User: What chemical problem does this site on peroxiredoxin from an Alphaproteobacteria bacterium pose for a 69-residue minibinder?

Target: MSDSNTEKLPISKLSLIVQSGDVYQIHYAFATASAALAINIPVTMFFTMAASRAVMGTGDQAGWRAMTTCAGQSGAEMDAGFSARNIGTMEELISACVALGARFLICEMGLKALDLERDTLRPDLKFEVGGLVTFLSDAERDGQIIYI

Starting binder: QSKRERMKEIIREMMEAESEEEFRYLLEKAEALFGPGTPMVAILRFVARQVPPEHRRRVLERLLKIVED

Structure prediction before any mutation:
């Protein structure tokens, strides 16, 4: 007889496929992940295609800063506006995801499709390389998958 | 008192904050002591901005354990 879980989770795991080239959607992917982690839901984020650029570089060279919204606003401009409105900024959300134990996967297919190199990935996320099979194998029966 | 111990003390005070004003004051104190760009301060700002008050203790307890290591 074993029931070691005294906390009731809404779902067992949140798994996110992040493919969008729209930096608004990248920000909300991190917002969603950090919210799940804040209530102890395990999270895997799987970056592929255009979204892979968002997690290249660090600091002033972070790729998300140069990406655009659908209205042509830069990620850096978007993020400054969020800060002014007391909304979690990109680096605050990423830092929370890292500290609260998110798993990060980067898609081999996405890197090839965009001719991106693994060594440009920001090291603080500690990306594991994998594909959609790896992502789906990591997903849980009672979990949820979100595509962004 | 080491920087690690000062950070733990602020996190504990944030866990006991009775108002949004007190919570914000403690965040500003952390920003002043450690720099607004440090990773842990960024995470505390995330808590202030994104985590509803009723869930903050849970997150802060996890952060405290991270600082202890």
């Amino acid at each position: 007889m074993s029931d070691s879980n005294t906390e009731k989770l809404p779902i067992s795991k949140l798994s996110l496929i992040v493919q969008s080239g729209d930096v608004y959607q990248i920000h909300y992917a991190f917002a969603t992940a950090s919210a799940a982690l804040a209530i102890n839901i395990p999270v895997t984020m799987f970056f592929t295609m255009a979204a892979s650029r968002a997690v290249m570089g660090t600091g002033d060279q972070a790729g998300w800063r140069a990406m655009t919204t659908c209205a042509g606003q830069s990620g850096a401009e978007m993020d400054a506006g969020f800060s002014a409105r007391n909304i979690g900024t990109m680096e605050e959300l990423i830092s929370a995801c890292v500290a609260l134990g998110a798993r990060f996967l980067i898609c081999e297919m996405g890197l090839k499709a965009l001719d991106l190199e693994r060594d440009t990935l920001r090291p603080d996320l500690k990306f594991e390389v994998g594909g959609l099979v790896t992502f789906l194998s990591d997903a849980e029966r009672d979990g949820q998958i979100i595509y962004i | 008192q080491s920087k690690r111990e000062r950070m733990k003390e602020i996190i504990r005070e944030m866990m006991e904050a009775e108002s949004e004003e007190e919570f914000r004051y403690l965040l500003e104190k952390a920003e002043a002591l450690f720099g607004p760009g440090t990773p842990m301060v960024a995470i505390l700002r995330f808590v202030a901005r994104q985590v509803p008050p009723e869930h903050r203790r849970r997150v802060l307890e996890r952060l405290l354990k991270i600082v202890e290591d």

Model: The binder must cover a nonpolar helical surface while satisfying the polar groups around it. Target A38, L93, A96, A99 and L100 offer hydrocarbon, beside acidic E92 and a loop running from N86 to T89. The binder faces them with helices 3 and 4. All structures and binding effects here are computed, and none is measured.

User: If the starting binder acquires A48Y/Q50M, which direction would binding move?

Model: Probably nowhere, so the start remains the running best. On binder helix 3, Y48 only grazes target N86. M50 keeps the glutamine's contact with target G88 and L93 but cannot make its hydrogen bond to the G88 backbone, which suggests that bond is dispensable here.

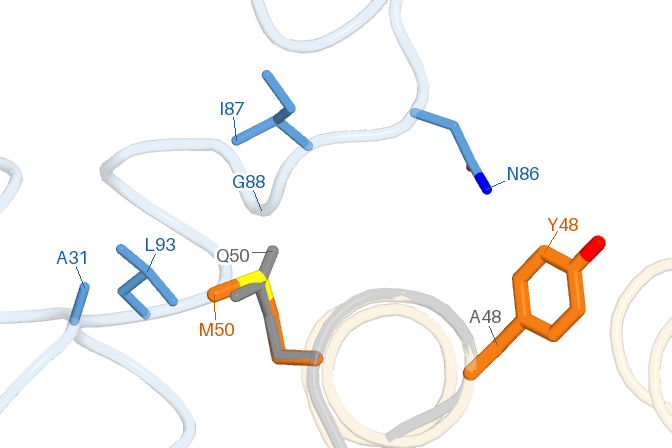
A48Y/Q50M near target N86, G88 and L93, with old side chains gray, new ones orange and target residues blue. Only one of the repeated predictions is pictured each time, with dashes for its possible hydrogen bonds; the discussion ignores those that don't recur across predictions.

User: Is A42L expected to be affinity-enhancing or affinity-reducing?

Model: Expected to be enhancing, and this mutant becomes the running best. The helix 3 alanine touches only target E92, whereas leucine also reaches E91 and S95. Even charged residues have hydrocarbon stems, and covering them plausibly helps.

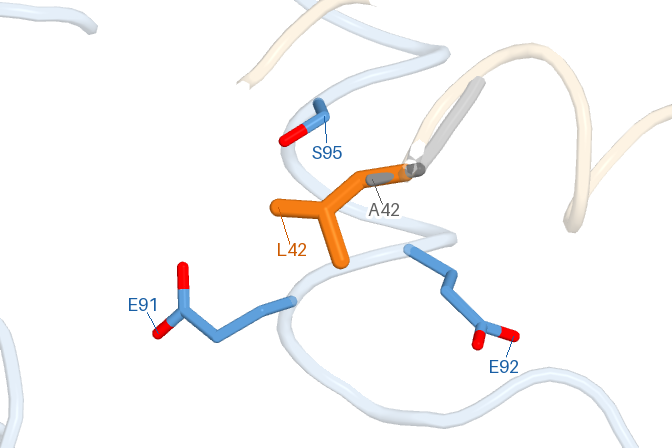
A42L beside target E91, E92 and S95.

User: True or false: F46T/I66M strengthens binding to the target.

Model: False; predicted binding is far weaker, with no reliable placement of the binder. F46 on helix 3 had covered target S34, E92, L93 and A96, and I66 on helix 4 had met A99. Small, polar threonine may leave that central patch unfilled, though either substitution could contribute.

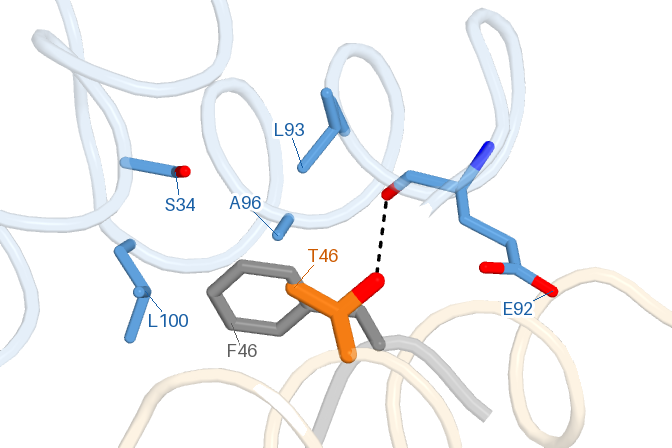
F46T with target S34, E92, L93 and A96.

User: Which way would binding move if the running best acquires R45N/Q50L?

Model: Sharply downward, most likely. Short, neutral N45 still touches target E92 but loses the salt bridge. L50 keeps target L93 and lets go of G88, while binder R49 loses its hydrogen bonds to target S83. The blame cannot be divided between the two substitutions.

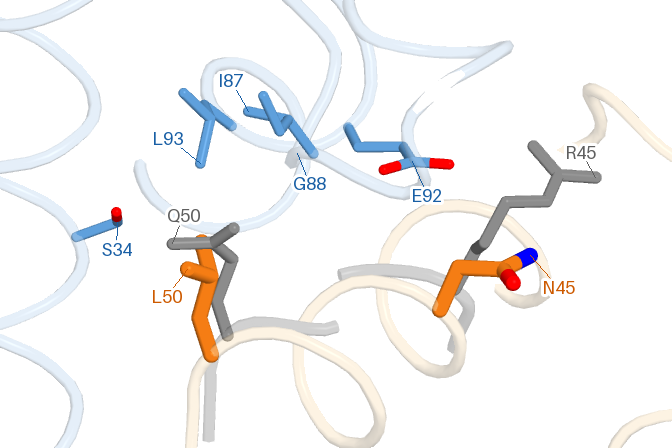
R45N/Q50L near target G88, E92 and L93.

User: Should Q50I/R62Q enhance or reduce affinity?

Model: It is expected to reduce it greatly. I50 makes no lasting contact. On helix 4, R62 had hydrogen-bonded to target N40 and the backbones of L37 and L100, but the shorter glutamine merely brushes L100. Both ends of the interface lose polar contacts.

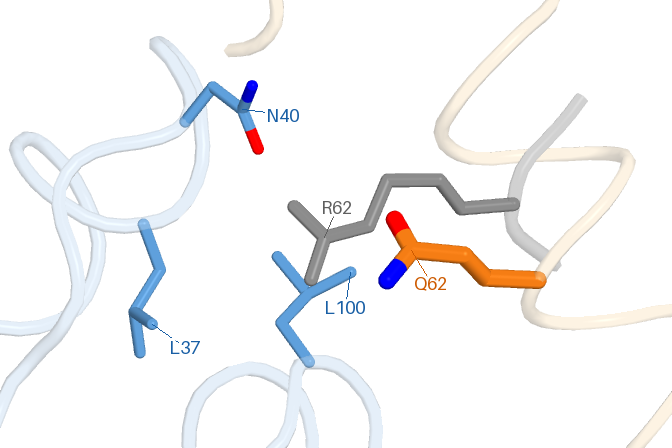
R62Q with target L37, N40 and L100.

User: True or false: R49S strengthens binding.

Model: False; modelled binding gets much weaker. This helix 3 arginine hydrogen-bonds to target S83 and N86, lies along the loop and forms a salt bridge with E92. Serine lacks the reach and charge for that, and binder Q50 also loses its bond to target G88. As a lone substitution, this shows directly how much the prediction depends on R49.

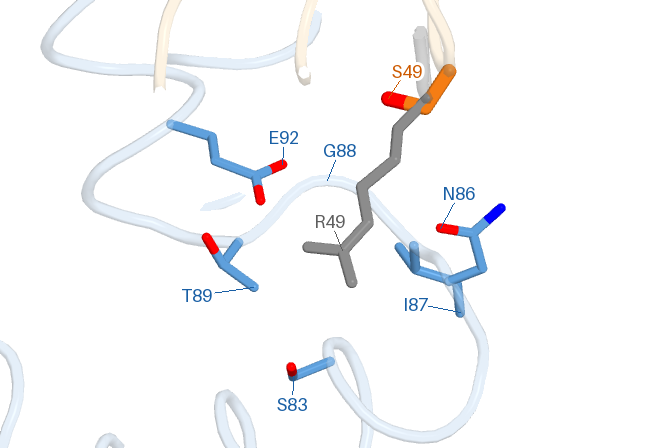
R49S with target S83, N86, G88 and E92.

User: Suppose the running best acquires I43M/R62F. Where does binding go?

Model: Far downward, most likely. M43 on helix 3 adds target A96 to its contacts with S95 and A99. F62 rests against target A99 and L100, but its ring cannot donate the arginine's hydrogen bonds. Extra nonpolar contact apparently fails to compensate, although neither substitution is tested alone.

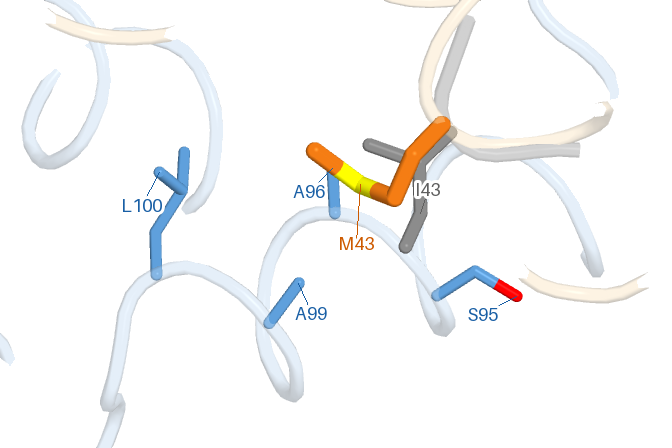
I43M with target S95, A96 and A99.

User: Is R45N/V59H expected to enhance or reduce affinity?

Model: Expected to reduce it severely, leaving the binder's position uncertain. Asparagine removes the charge that paired with target E92. On helix 4, histidine puts a larger, polar ring where valine met target A38 and L100. Either could be costly.

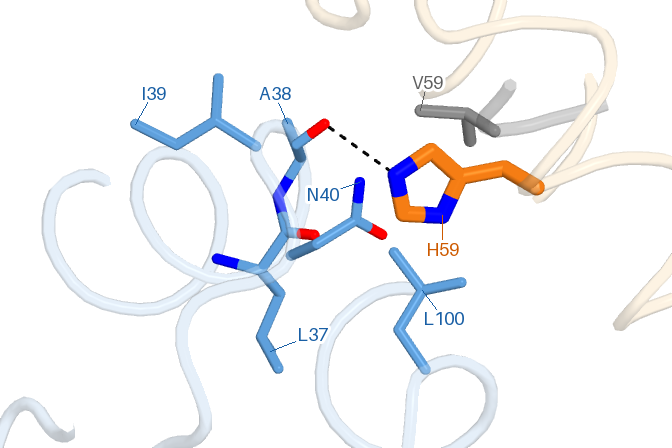
V59H near target A38 and L100.

User: True or false: V51S strengthens binding.

Model: False; binding is predicted to be much weaker. This binder loop valine hardly reaches target A38, while serine touches it and hydrogen-bonds to its backbone. However, the binder shifts, with its L42 leaving target E92 and S95, and its I43 leaving S95. The new bond seems to come at the expense of the wider fit.

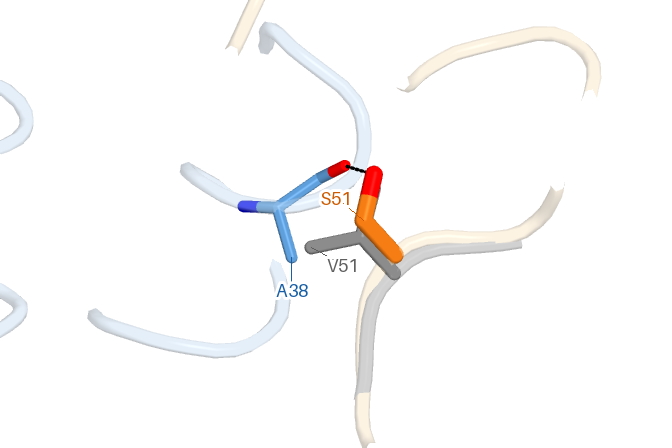
V51S beside target A38, with the old binder laid onto the new pose.

User: With I66S, which direction would binding move?

Model: Downward, most likely. Isoleucine near the end of helix 4 rests on target A99, and serine makes no persistent contact. Covering that methyl group appears worthwhile.

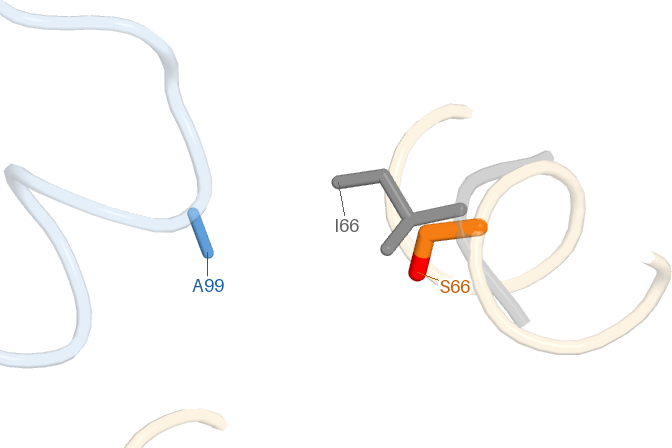
I66S near target A99.

User: Is P39K/F46W expected to be enhancing or reducing?

Model: Expected to be enhancing, and both substitutions carry into the running best. On helix 3, P39 scarcely met target S95, whereas K39 forms a salt bridge with target D124. W46 keeps the phenylalanine's contacts, extends to target A38 and L100, and hydrogen-bonds to S34. Indole offers a broad face and an NH donor, which may suit this mostly nonpolar patch. A few neighboring contacts lapse, and the gain cannot be assigned to either substitution alone.

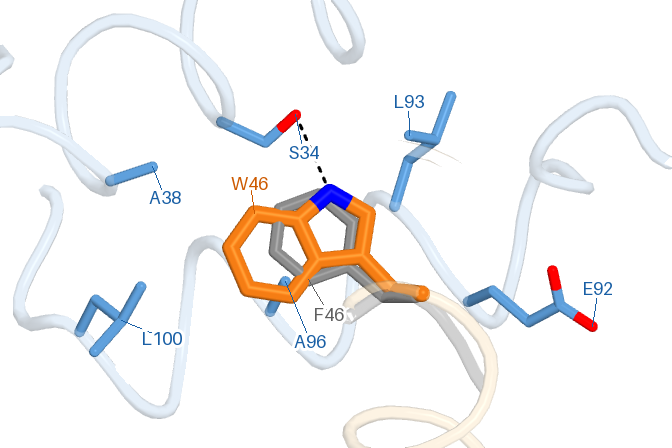
F46W with target S34, A38, L93, A96 and L100.

User: True or false: L42F/R49A strengthens binding.

Model: False; computed binding falls steeply. F42 touches target E92, just as leucine now does. A49 only skims target N86 and G88, without the arginine's hydrogen bonds or salt bridge. Given R49S, position 49 is the likelier cause.

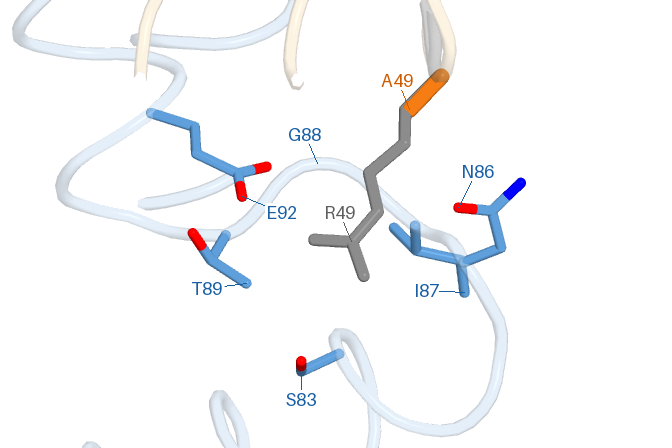
R49A with target S83, N86, G88 and E92.

User: If the running best acquires W46L/R49K, how would binding move?

Model: Steeply downward, most likely. Leucine retains only target E92 and L93 from the tryptophan's patch. Lysine preserves the E92 salt bridge but not the hydrogen bonds to target S83 and N86. Keeping the charge does not rescue this pair.

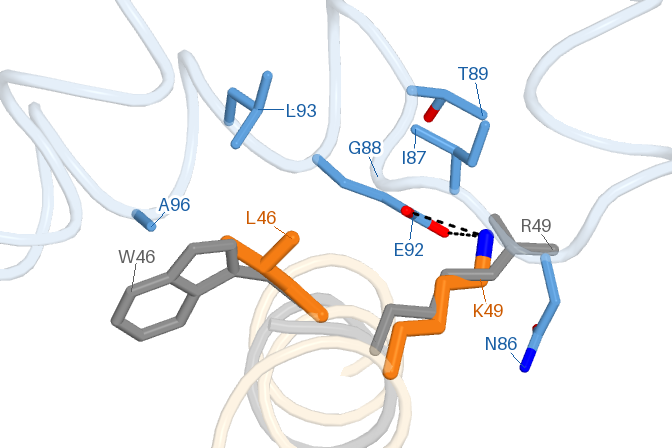
W46L/R49K near target N86, E92 and L93.

User: Would R45K/W46L enhance or reduce affinity?

Model: A large reduction is expected, and no dependable binding arrangement emerges. Lysine keeps the charge that faced target E92, while leucine gives up the indole's breadth and its donor for target S34. W46L is common to this mutant and the previous one, making it a suspect without isolating it.

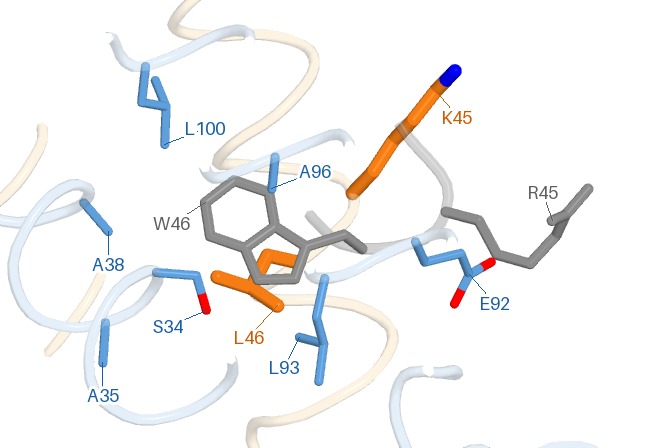
R45K/W46L with target S34, A38, E92 and L93.

User: True or false: H55V strengthens binding.

Model: False; predicted binding is essentially unchanged, and H55 stays. This helix 4 position trades contact with target I39 for contact with A38, apparently an even exchange.

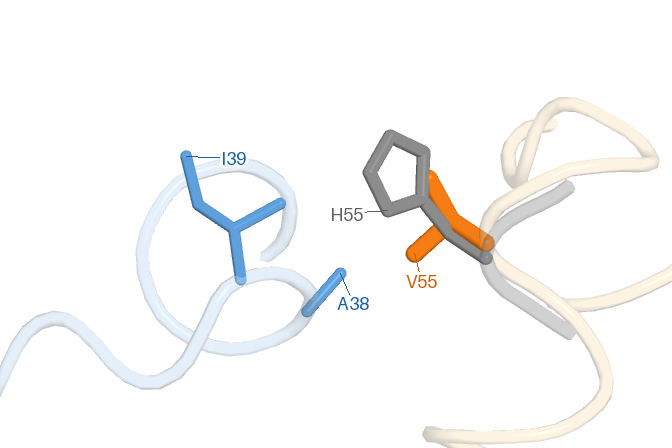
H55V beside target A38 and I39.

User: And where would H55W move binding?

Model: Probably nowhere. Tryptophan lies against target I39 as histidine does, while binder R62 loses its bond to the target L100 backbone. Position 55 seems tolerant of both small and large side chains.

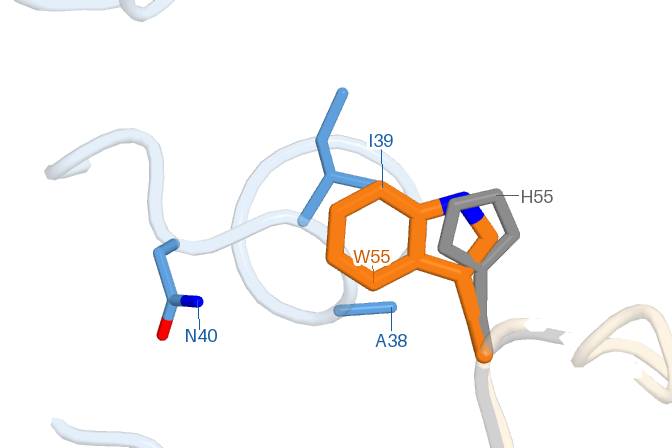
H55W near target A38, I39 and N40.

User: Is R58H expected to be enhancing or reducing?

Model: Expected to be neither, so R58 stays. This helix 4 arginine now only brushes target I39 and N40. Histidine touches N40 and hydrogen-bonds to it, but the contacts do not explain why that brings no gain.

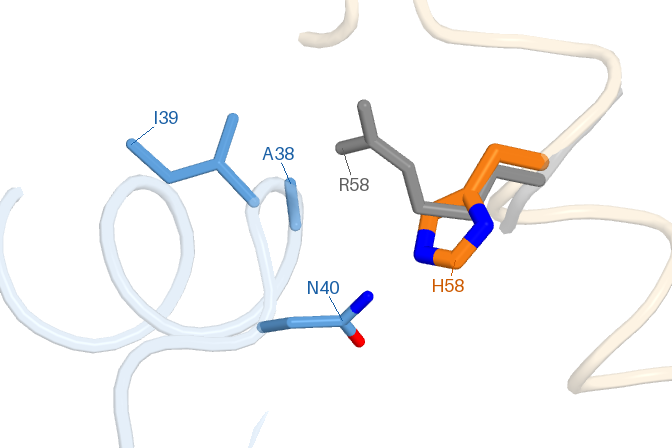
R58H with target I39 and N40.

User: True or false: W46K/R49M strengthens binding.

Model: False; modelled binding is far weaker, and the binder finds no trustworthy placement. Lysine brings a charge to where tryptophan covered target L93, A96 and L100. Methionine cannot reproduce the arginine's bonds to target S83, N86 and E92. Both look like chemical mismatches.

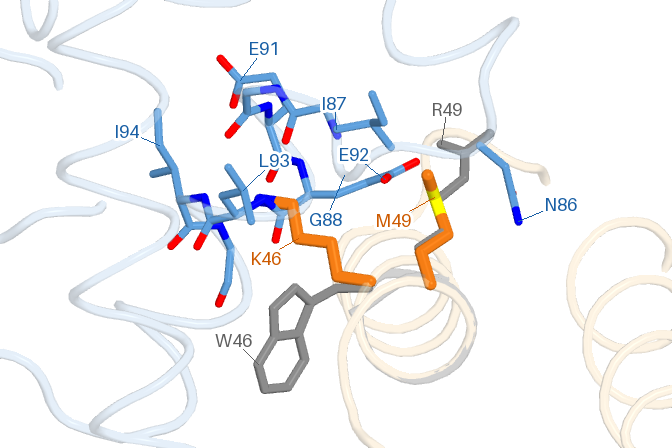
W46K/R49M near target N86, G88, E92 and L93, with the mutant laid onto the earlier design's pose.

User: If the running best acquires R62K/L63A, which way would binding go?

Model: Downward, most likely. K62 still touches target L100 but loses the hydrogen bonds to L37, N40 and L100. Beside it on helix 4, A63 gives up leucine's faint contact with target A99 and L100. Arginine's branched set of donors may matter more than its charge, though L63A could contribute.

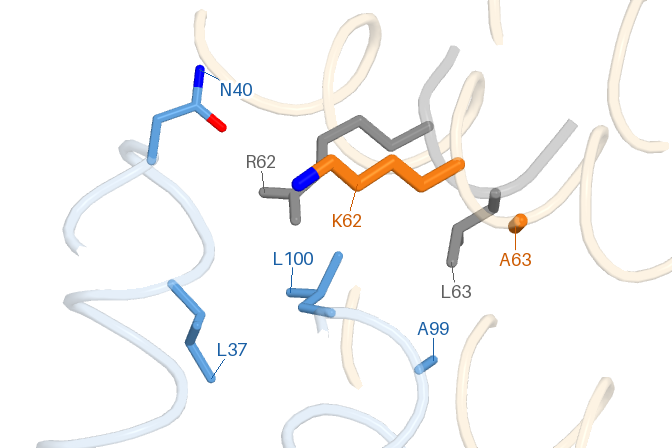
R62K/L63A with target L37, N40, A99 and L100.

User: Which design is best overall?

Model: The one carrying P39K/A42L/F46W. It is predicted to bind far better than the start, with a confidently modelled interface.

Final binder: QSKRERMKEIIREMMEAESEEEFRYLLEKAEALFGPGTKMVLILRWVARQVPPEHRRRVLERLLKIVED

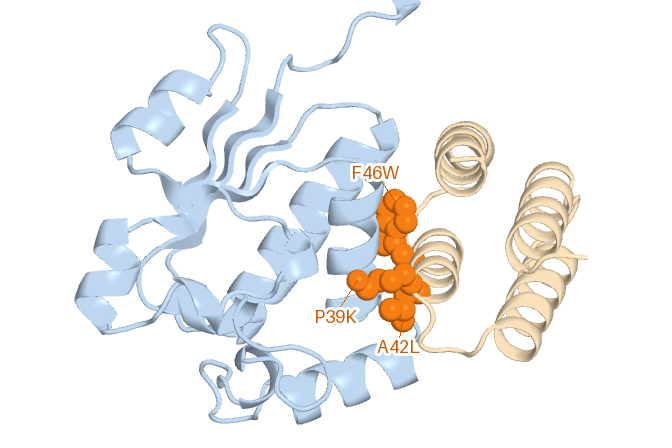
The final complex, with the target pale blue, the binder pale orange and the side chains of P39K/A42L/F46W as orange spheres.

User: What does this target want from a binder?

Model: The predictions favor a large aromatic at binder position 46, over target L93, A96 and L100, with tryptophan also able to bond to S34. They favor arginines on either side: R49 for target S83, N86 and E92, and R62 for N40 and the L37 and L100 backbones. The case for R49 is firmer because it was changed alone. Binder R45 and K39 pair with target E92 and D124, though their separate contributions are unresolved.

Around that center, the predictions favor nonpolar binder side chains: L42 against target E92, I43 and I66 against A99, and V59 against A38. Binder positions 55 and 58 look permissive. They disfavor serine at 51 or 66, replacing the arginines at 45, 49 or 62, and combinations that strip the aromatic ring from 46.